Editing a nanobody against flagellar assembly factor FliW

The target, flagellar assembly factor FliW from Eubacteriales: MSLVGHEPRKDLNLNMVIETREFGFIEIDEKDIIHFPYGIYGFEDIKDYVILRQDTDNDDPVMWMQAVNNIHIRFVVLDPLFVVDAYNPELPGDVLKELNVRTYETLRYFLIAVVPKDIRDMTVNMKSPIVLNPENNKAVQVILEDANYSVRYYLFRGNEVAQPC

The starting nanobody, numbered sequentially rather than by an antibody scheme: QVQLQESGGGLVQAGGSLRLSCAASGIDISLQFMAWYRQTPGKQRERIAIILNGPGPHYVDSVKGRFTISRDDAKNTMYLQMNSLIPEDTAVYYCNLLYFRDGSFETFWGRGTQVTVSS

Predicted structure:
């Protein structure tokens, strides 16, 4: 749900107003709330998120995954299309069952980014995607088992083999 | 401050070509996502091309094969080469920059440049 062009032209089905850091108070449709049965890692007690976009009529490369009930909890997320040429991970065990999905092709993926002060160090978590079933707006964050997926994929510089802590 | 300045618009006959430029100041465009949008009267803006850092550029179907997005990092300038123009390409063309900041992002828009394709 985007703020652009919302007010006068909408077939209004307003369910709630939420507070956000980026856009202040916004109106969202309750059907657009994304439910995470297990939350996001590190934030497991927060179950309900909405996607905030800059442009309602286009696929945005970067979005906010905003907690519905906590102004301070939001993640910068990217669609994999805008990060790599192909992103077709094998999902672990019960993902299709948990999301009540019949096929993988209906799923949507969101990748959490870390956006530091020095943007050359910006990373995208390719290993723990958010996996969304858009038919029921259920999502889980999964940890992929393939070692080729990096938690710290560098968006604006080369990806080195060894990045020790 | 981040500023975007479009140029290169104008009147052109169908079948012709134009090259749009978007000069940026106050930011290094090589560390950002940049795009061209267009808007016709009565319609919402449409992203027609985006230049990325991993995958190659992405285009909407209506301009594929006719338009080419590129950038020159040394000049901090993005371009849109528009070939085989048709009257339906008539629009205001906007430069867009997705600017990453510490913990966040935001977008900047140029003021737009008019392209008019006569039949």
């Amino acid at each position: 749900m985007s703020l652009v062009g919302h007010e006068p032209r909408k077939d209004l089905n307003l369910n709630m107003v939420i507070e956000t850091r980026e856009f202040g108070f916004i109106e969202i449709d309750e059907k657009d709330i994304i439910h995470f049965p297990y939350g996001i890692y590190g934030f497991e007690d927060i179950k309900d998120y909405v996607i905030l976009r800059q442009d309602t009529d286009n696929d945005d490369p970067v979005m906010w995954m905003q907690a519905v009930n906590n102004i301070h909890i939001r993640f910068v997320v990217l669609d994999p299309l805008f990060v790599v040429d192909a992103y077709n991970p094998e999902l672990p065990g019960d993902v299709l069952k948990e999301l009540n999905v019949r096929t993988y092709e209906t799923l949507r993926y969101f990748l959490i980014a870390v956006v530091p002060k020095d943007i050359r160090d910006m990373t995208v978590n390719m290993k723990s995607p958010i996996v969304l079933n858009p038919e029921n707006n259920k999502a889980v964050q999964v940890i992929l088992e393939d070692a080729n997926y990096s938690v710290r994929y560098y968006l604006f510089r080369g990806n080195e083999v060894a990045q020790p802590c | 401050q981040v500023q975007l300045q479009e140029s290169g618009g104008g009147l052109v006959q169908a079948g012709g070509s134009l090259r749009l430029s978007c000069a940026a100041s106050g930011i290094d465009i090589s560390l950002q996502f940049m795009a061209w949008y267009r808007q016709t009267p009565g319609k919402q803006r449409e992203r027609i091309a985006i230049i990325l850092n991993g995958p190659g550029p992405h285009y909407v179907d209506s301009v594929k094969g006719r338009f080419t997005i590129s950038r020159d990092d040394a000049k901090n300038t993005m371009y849109l080469q528009m070939n085989s123009l048709i009257p339906e390409d008539t629009a205001v063309y906007y430069c867009n920059l997705l600017y990453f900041r510490d913990g966040s992002f935001e977008t900047f828009w140029g003021r737009g440049t008019q392209v008019t394709v006569s039949s």

Every structure and binding outcome here is a prediction from a modelled interface, not a measurement.

The first variant combined p.Leu31Tyr in CDR1 with p.Leu98Ile in CDR3. Leu31 had rested against target Arg120 and Phe156, and Leu98 against target Val62. Per the model, the pair probably enhanced recognition, and it became the working design. Both positions kept their partners, while Tyr31 added target Ile119 and Ile98 added target Pro61. Wider nonpolar contact may explain the gain, though neither edit can be credited alone.

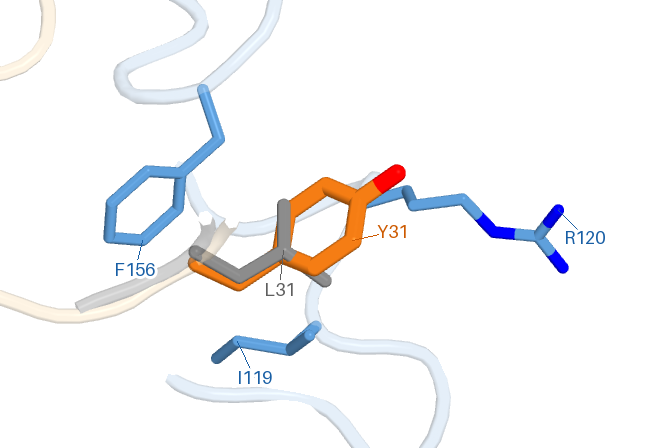
The p.Leu31Tyr edit beside target Ile119, Arg120 and Phe156, with the old side chain gray, the new one orange and target residues blue. Dashes in these pictures mark polar contacts in a single prediction; some don't hold up in repeat predictions, and the text doesn't count them.

Next came p.His58Leu in CDR2 and p.Asp102Glu in CDR3. His58 had touched target Leu81, while Asp102 grazed target Val115. Affinity was estimated to be lower than the working design's. Glu102 reached target Pro116 and Lys117, but the pose shifted and Leu58 moved to target Val83 and Val84. Binder Phe33 lost target Pro61 and Val62, which may have outweighed the gains.

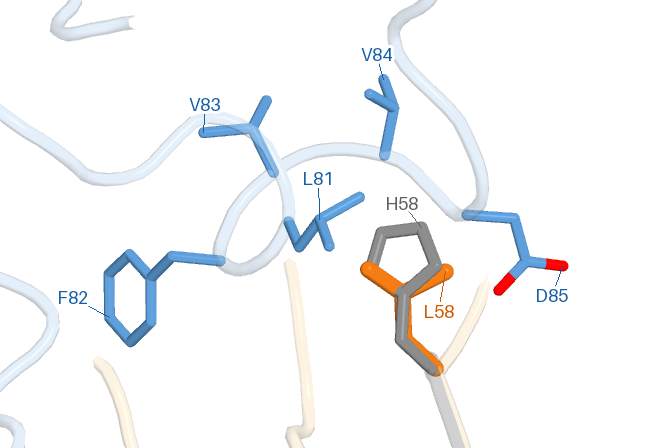
The p.His58Leu edit near target Leu81, Val83 and Val84, with the old binder laid onto the new pose.

The edits p.Phe33His, p.Pro55Ala and p.Phe105Tyr spanned all three CDRs. Phe33 had contacted target Pro61, Val62, Leu78, Leu155 and Phe156; Pro55, the target loop from Phe82 to Asp85; and Phe105, target Gln54, Val62, Met63, Trp64 and Val76. The predicted hold loosened greatly. Tyr105 hydrogen-bonded to the target's Val62 backbone, but His33 touched only target Phe82 and Ala55 had no lasting partner. Lost hydrophobic contact was the likely cost.

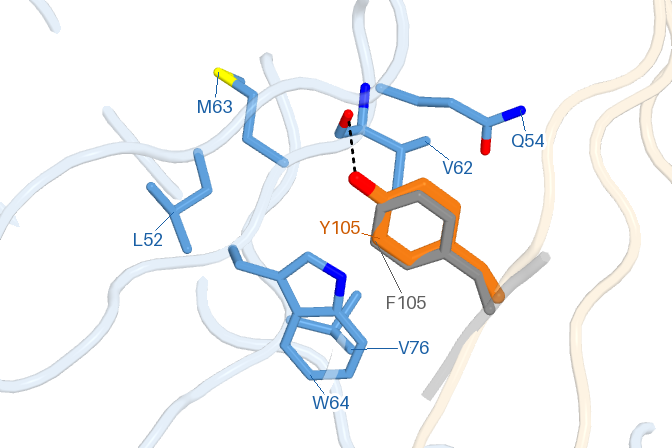
The p.Phe105Tyr edit among target Val62, Met63, Trp64 and Val76.

Another variant joined p.Phe33Arg and p.Pro55Gly to p.Phe100Ile in CDR3. The first two replaced the same hydrophobic contacts, while Phe100 had lain against target Val62, Val115, Ile119, Met122 and Phe156. These edits probably impaired binding severely. No reliable pose emerged, so the new contacts were unknown. Putting a charge against a nonpolar surface, loosening a loop and removing an aromatic ring could each have contributed.

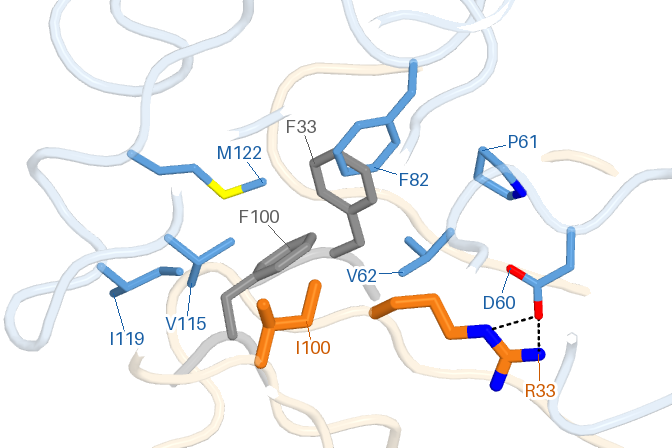
The p.Phe100Ile and p.Phe33Arg edits with target Pro61, Val62, Val115, Ile119 and Met122.

Then p.Tyr31Phe and p.Phe33Met altered CDR1's aromatics, both neighbors of target Phe156, and p.Arg101Leu replaced a CDR3 residue that only brushed target Val115. Per the model, recognition was probably much impaired. Phe31 and Leu101 kept their predecessors' contacts, but Met33 retained only target Pro61 and Val62. Methionine is hydrophobic, yet its flexible chain apparently could not cover the surface as a flat ring did.

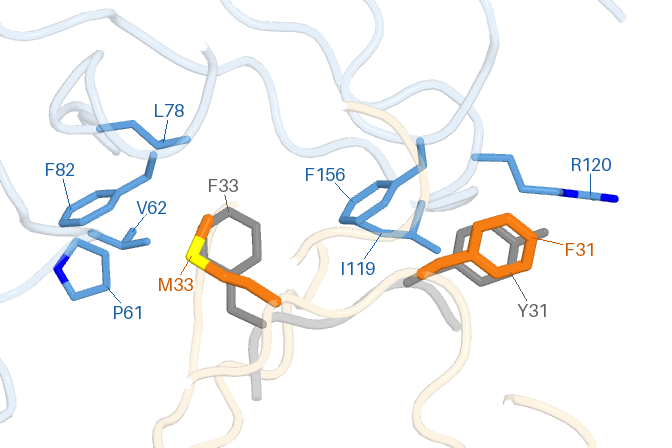
The p.Phe33Met and p.Tyr31Phe edits near target Pro61, Val62, Ile119, Arg120 and Phe156.

The next variant carried p.Asn53Ser and p.Pro55Asp in CDR2 and p.Thr107Val in CDR3. Asn53 had touched target Phe156, Pro55 the target's Phe82 loop, and Thr107 target Gln54. Estimated affinity fell far below the working design's. Val107 added target Asp60, but Ser53 made only glancing contact, and Asp55 left its loop to hydrogen-bond with target Tyr153. That loop includes Asp85, so it may have suited a carboxylate poorly.

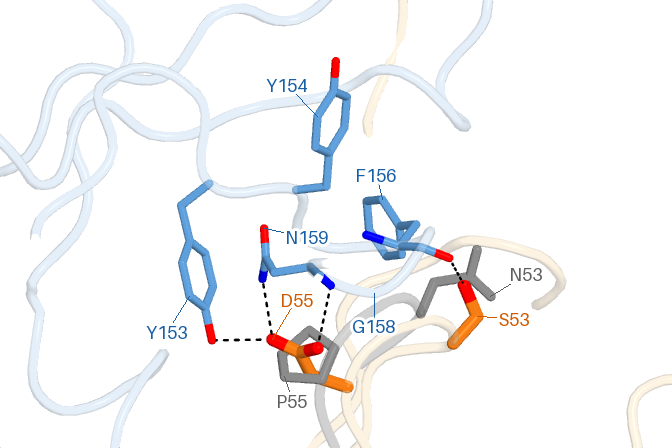
The p.Pro55Asp and p.Asn53Ser edits near target Tyr153 and Phe156, with the old binder laid onto the new pose.

Within CDR2, p.Leu52Ala was paired with p.His58Leu, replacing contacts with target Phe82 and Leu81, respectively. The modelled hold loosened sharply. Ala52 merely skimmed target Phe156, Leu58 again moved to target Val83 and Val84, and binder Arg47 lost target Phe82. The binder may have sat less well against this loop.

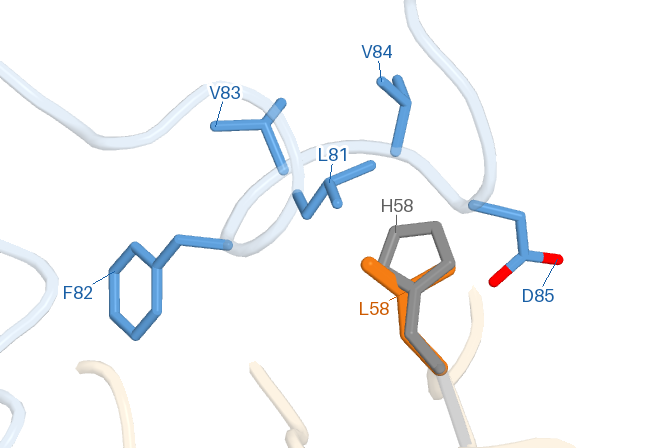
The p.His58Leu edit along target Leu81 to Asp85, with the old binder laid onto the new pose.

The edit p.Phe33Met returned alongside p.Asp102Tyr, changing the broadly engaged CDR1 ring and the aspartate at the edge of target Val115. The pair probably impaired binding. Tyr102 reached target Pro116 and Lys117, but Met33 again missed target Leu78, Leu155 and Phe156. The repeated loss suggested that position 33 needed phenylalanine's breadth.

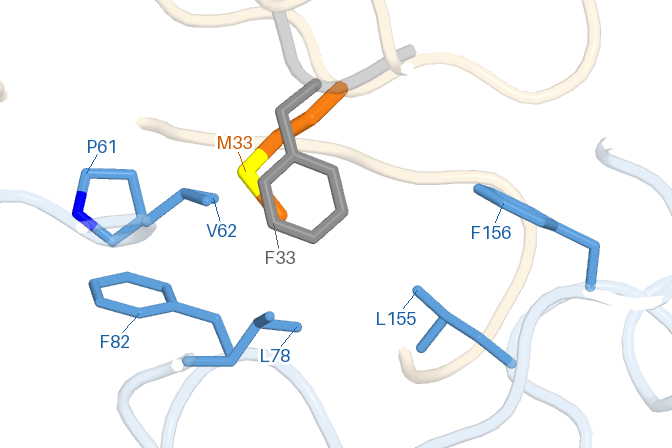
The p.Phe33Met edit among target Pro61, Val62, Leu78, Leu155 and Phe156.

Next, p.Asn53Gly and p.Thr107Ile replaced the residues touching target Phe156 and Gln54, respectively. Per the model, they probably impaired recognition. Ile107 kept target Gln54, gained a backbone hydrogen bond to it and reached target Asp60. However, Gly53 made little contact, and binder Phe33 and Ile50 both lost target Pro61, perhaps a greater cost.

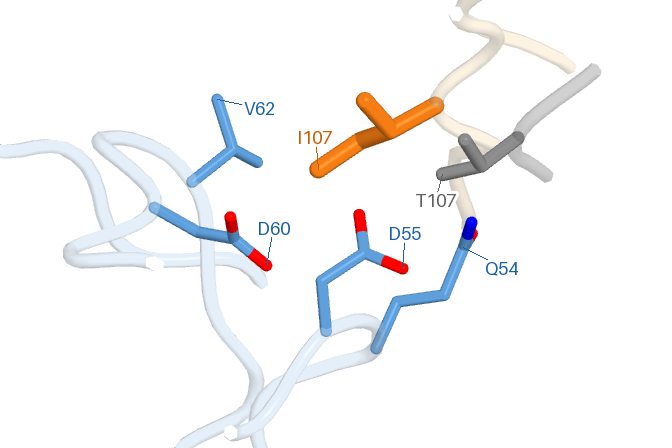
The p.Thr107Ile edit beside target Gln54 and Asp60.

Another variant combined p.Ile50Asp in CDR2 with p.Ser104Val and p.Phe105Tyr in CDR3. Ile50 had met target Pro61 and Phe82, Ser104 had hydrogen-bonded to target Glu22 and Trp64, and Phe105 had covered the target's Val62 strand. Estimated affinity was below the working design's. Asp50 found no steady partner, and Val104, lacking a hydroxyl, simply leaned on target Trp64. Tyr105's renewed bond to the target backbone apparently could not compensate.

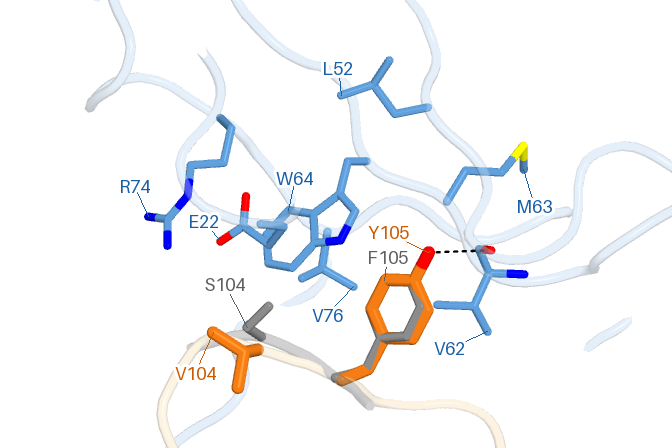
The p.Phe105Tyr and p.Ser104Val edits near target Glu22, Val62 and Trp64.

Then p.Leu52Ala and p.Asp102Glu reappeared with p.Gly56Arg in CDR2. Leu52 had touched target Phe82, while Gly56 and Asp102 only grazed target Asp85 and Val115, respectively. The predicted hold tightened, and this became the working design. Ala52 had no steady contact and Arg56 stayed marginal, but Glu102 reached target Pro116 and Lys117. Binder framework residues Gln44 and Arg45 also engaged target Asp57. Charge complementarity may have helped, though no new salt bridge appeared. Two of these edits had featured in weaker variants, so context evidently mattered.

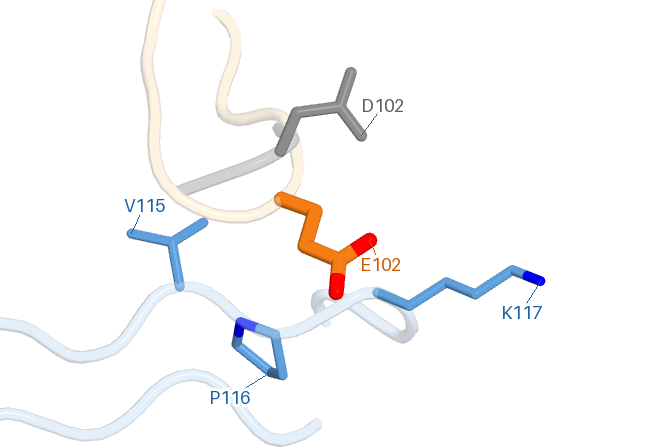
The p.Asp102Glu edit beside target Val115, Pro116 and Lys117.

On this background came p.Ile29Leu, p.Gly54Ala and p.His58Leu. Ile29 in CDR1 had no stable partner, Gly54 in CDR2 brushed target Leu155, and His58 now touched target Leu81 and Phe82. The edits probably made little difference to binding, and were not kept. Leu29 and Ala54 stayed peripheral. This time Leu58 preserved histidine's partners, which may explain why it was tolerated.

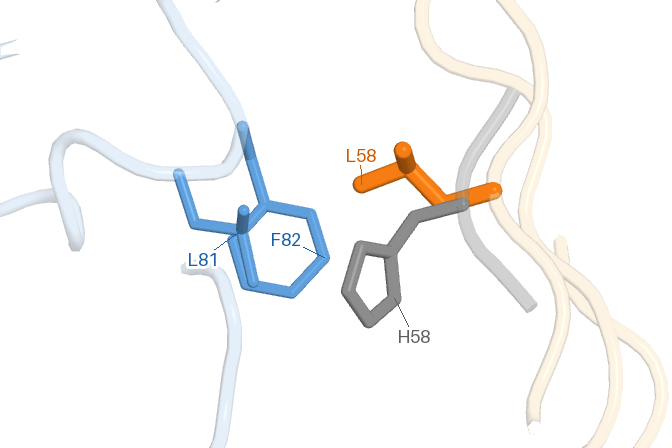
The p.His58Leu edit against target Leu81 and Phe82.

The following variant carried p.Tyr31Phe, p.Pro55Leu and p.Phe100His. Tyr31 and Phe100 had shared target Ile119 and Phe156, and Pro55 had rested on target Phe82. Per the model, recognition was probably severely impaired, and no trustworthy pose was found. Polar histidine may have suited the hydrophobic patch poorly, or CDR2 may have needed proline's rigidity.

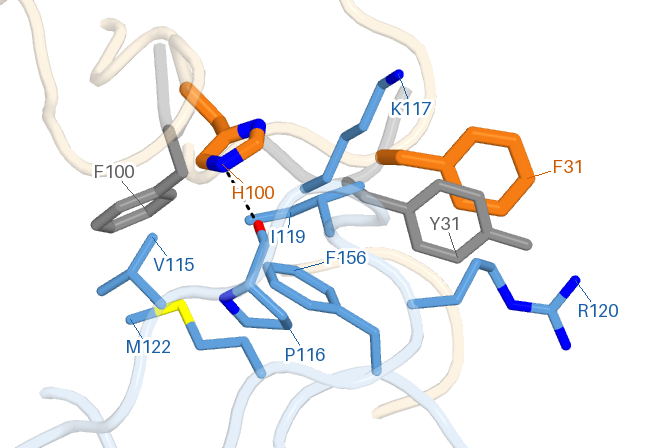
The p.Phe100His and p.Tyr31Phe edits with target Val115, Ile119, Met122 and Phe156.

In CDR3, p.Gly103Pro, p.Ser104Asp and p.Phe105Thr changed consecutive residues. Gly103 had shared a backbone hydrogen bond with target Val115, Ser104 had touched target Trp64, and Phe105 had spanned target Val62 to Trp64 and Val76. Affinity was estimated to be lower than the working design's. Proline, which has no backbone NH, lost the bond, and Thr105 gave up the ring's packing. Asp104 formed a salt bridge with target Arg74, but its closeness to target Glu22 probably offset some benefit.

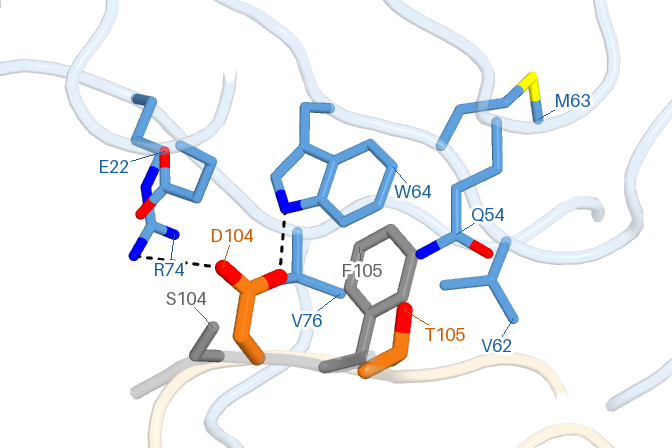
The p.Ser104Asp and p.Phe105Thr edits near target Glu22, Trp64, Arg74 and Val76.

The edits p.Gly54Ala and p.His58Leu were then tried by themselves, again replacing a faint contact with target Leu155 and firmer ones with target Leu81 and Phe82. The modelled hold was essentially unchanged, and the working design stayed. Ala54 only skimmed target Phe82 and Val83, while Leu58 kept histidine's partners, suggesting that either side chain could serve there.

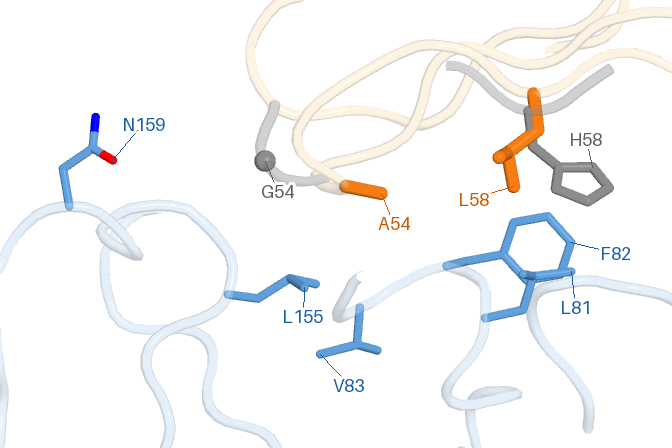
The p.His58Leu and p.Gly54Ala edits near target Leu81, Phe82 and Val83.

Another variant combined p.Tyr31His, p.Phe100Trp and p.Arg101Glu. Tyr31 had met target Ile119, Arg120 and Phe156, Phe100 had filled the adjoining hydrophobic patch, and Arg101 had grazed target Val115. The edits probably impaired binding. Trp100 kept phenylalanine's partners and Glu101 remained marginal, but His31 lost target Arg120 and binder Phe33 lost target Phe156. The bulkier tryptophan may have crowded its neighbors, though the contacts did not establish this.

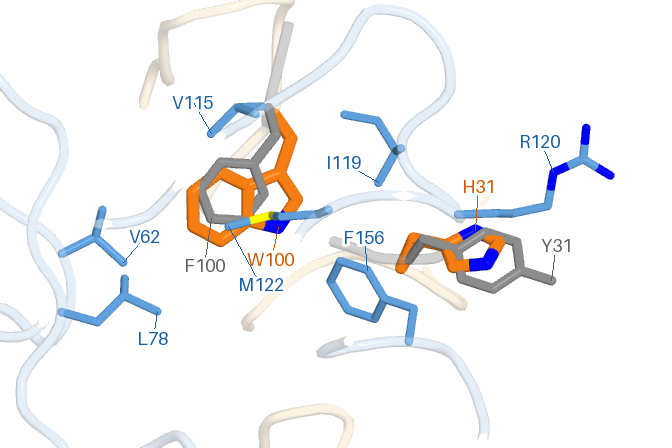
The p.Phe100Trp and p.Tyr31His edits near target Val62, Ile119, Arg120 and Phe156.

The best design overall carried p.Leu31Tyr, p.Leu52Ala, p.Gly56Arg, p.Leu98Ile and p.Asp102Glu. It had a confidently modelled interface and was predicted to bind better than the starting nanobody.

Its sequence: QVQLQESGGGLVQAGGSLRLSCAASGIDISYQFMAWYRQTPGKQRERIAIIANGPRPHYVDSVKGRFTISRDDAKNTMYLQMNSLIPEDTAVYYCNLIYFREGSFETFWGRGTQVTVSS

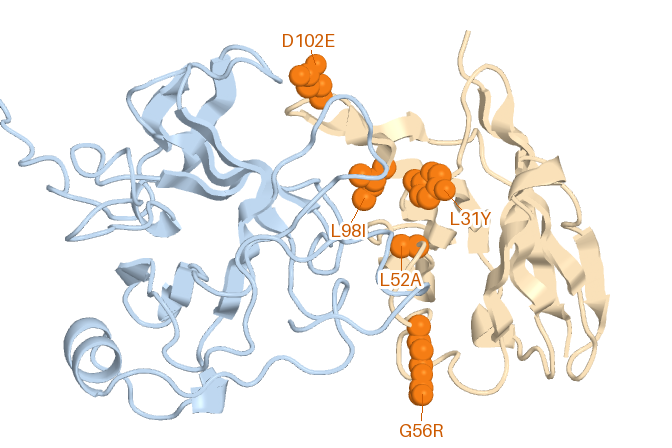
The final complex, with the target pale blue, the binder pale orange and side chains that differ from the start as orange spheres.

The predictions favor a binder that covers FliW's hydrophobic surface with aromatic rings: Phe33 on target Pro61, Val62, Leu155 and Phe156; Phe100 on target Val62, Val115, Ile119, Met122 and Phe156; and Phe105 on the target's Val62 to Trp64 strand. Around them, they favor binder Tyr31 beside target Ile119 and Arg120, nonpolar Ile50 and Ile98 against target Pro61, and rigid Pro55 at target Phe82. Binder Gly103 supplied a backbone hydrogen bond, Ser104 a small polar neighbor for target Trp64, and Glu102 the length to reach target Lys117.

Binder positions 29, 54 and 58 tolerated the replacements tried on the best design. The predictions argue against replacing the three phenylalanines or Pro55, putting charge against the nonpolar surface, or trading broad packing for an isolated polar bond. Because edits always came in groups, these preferences remain inferences.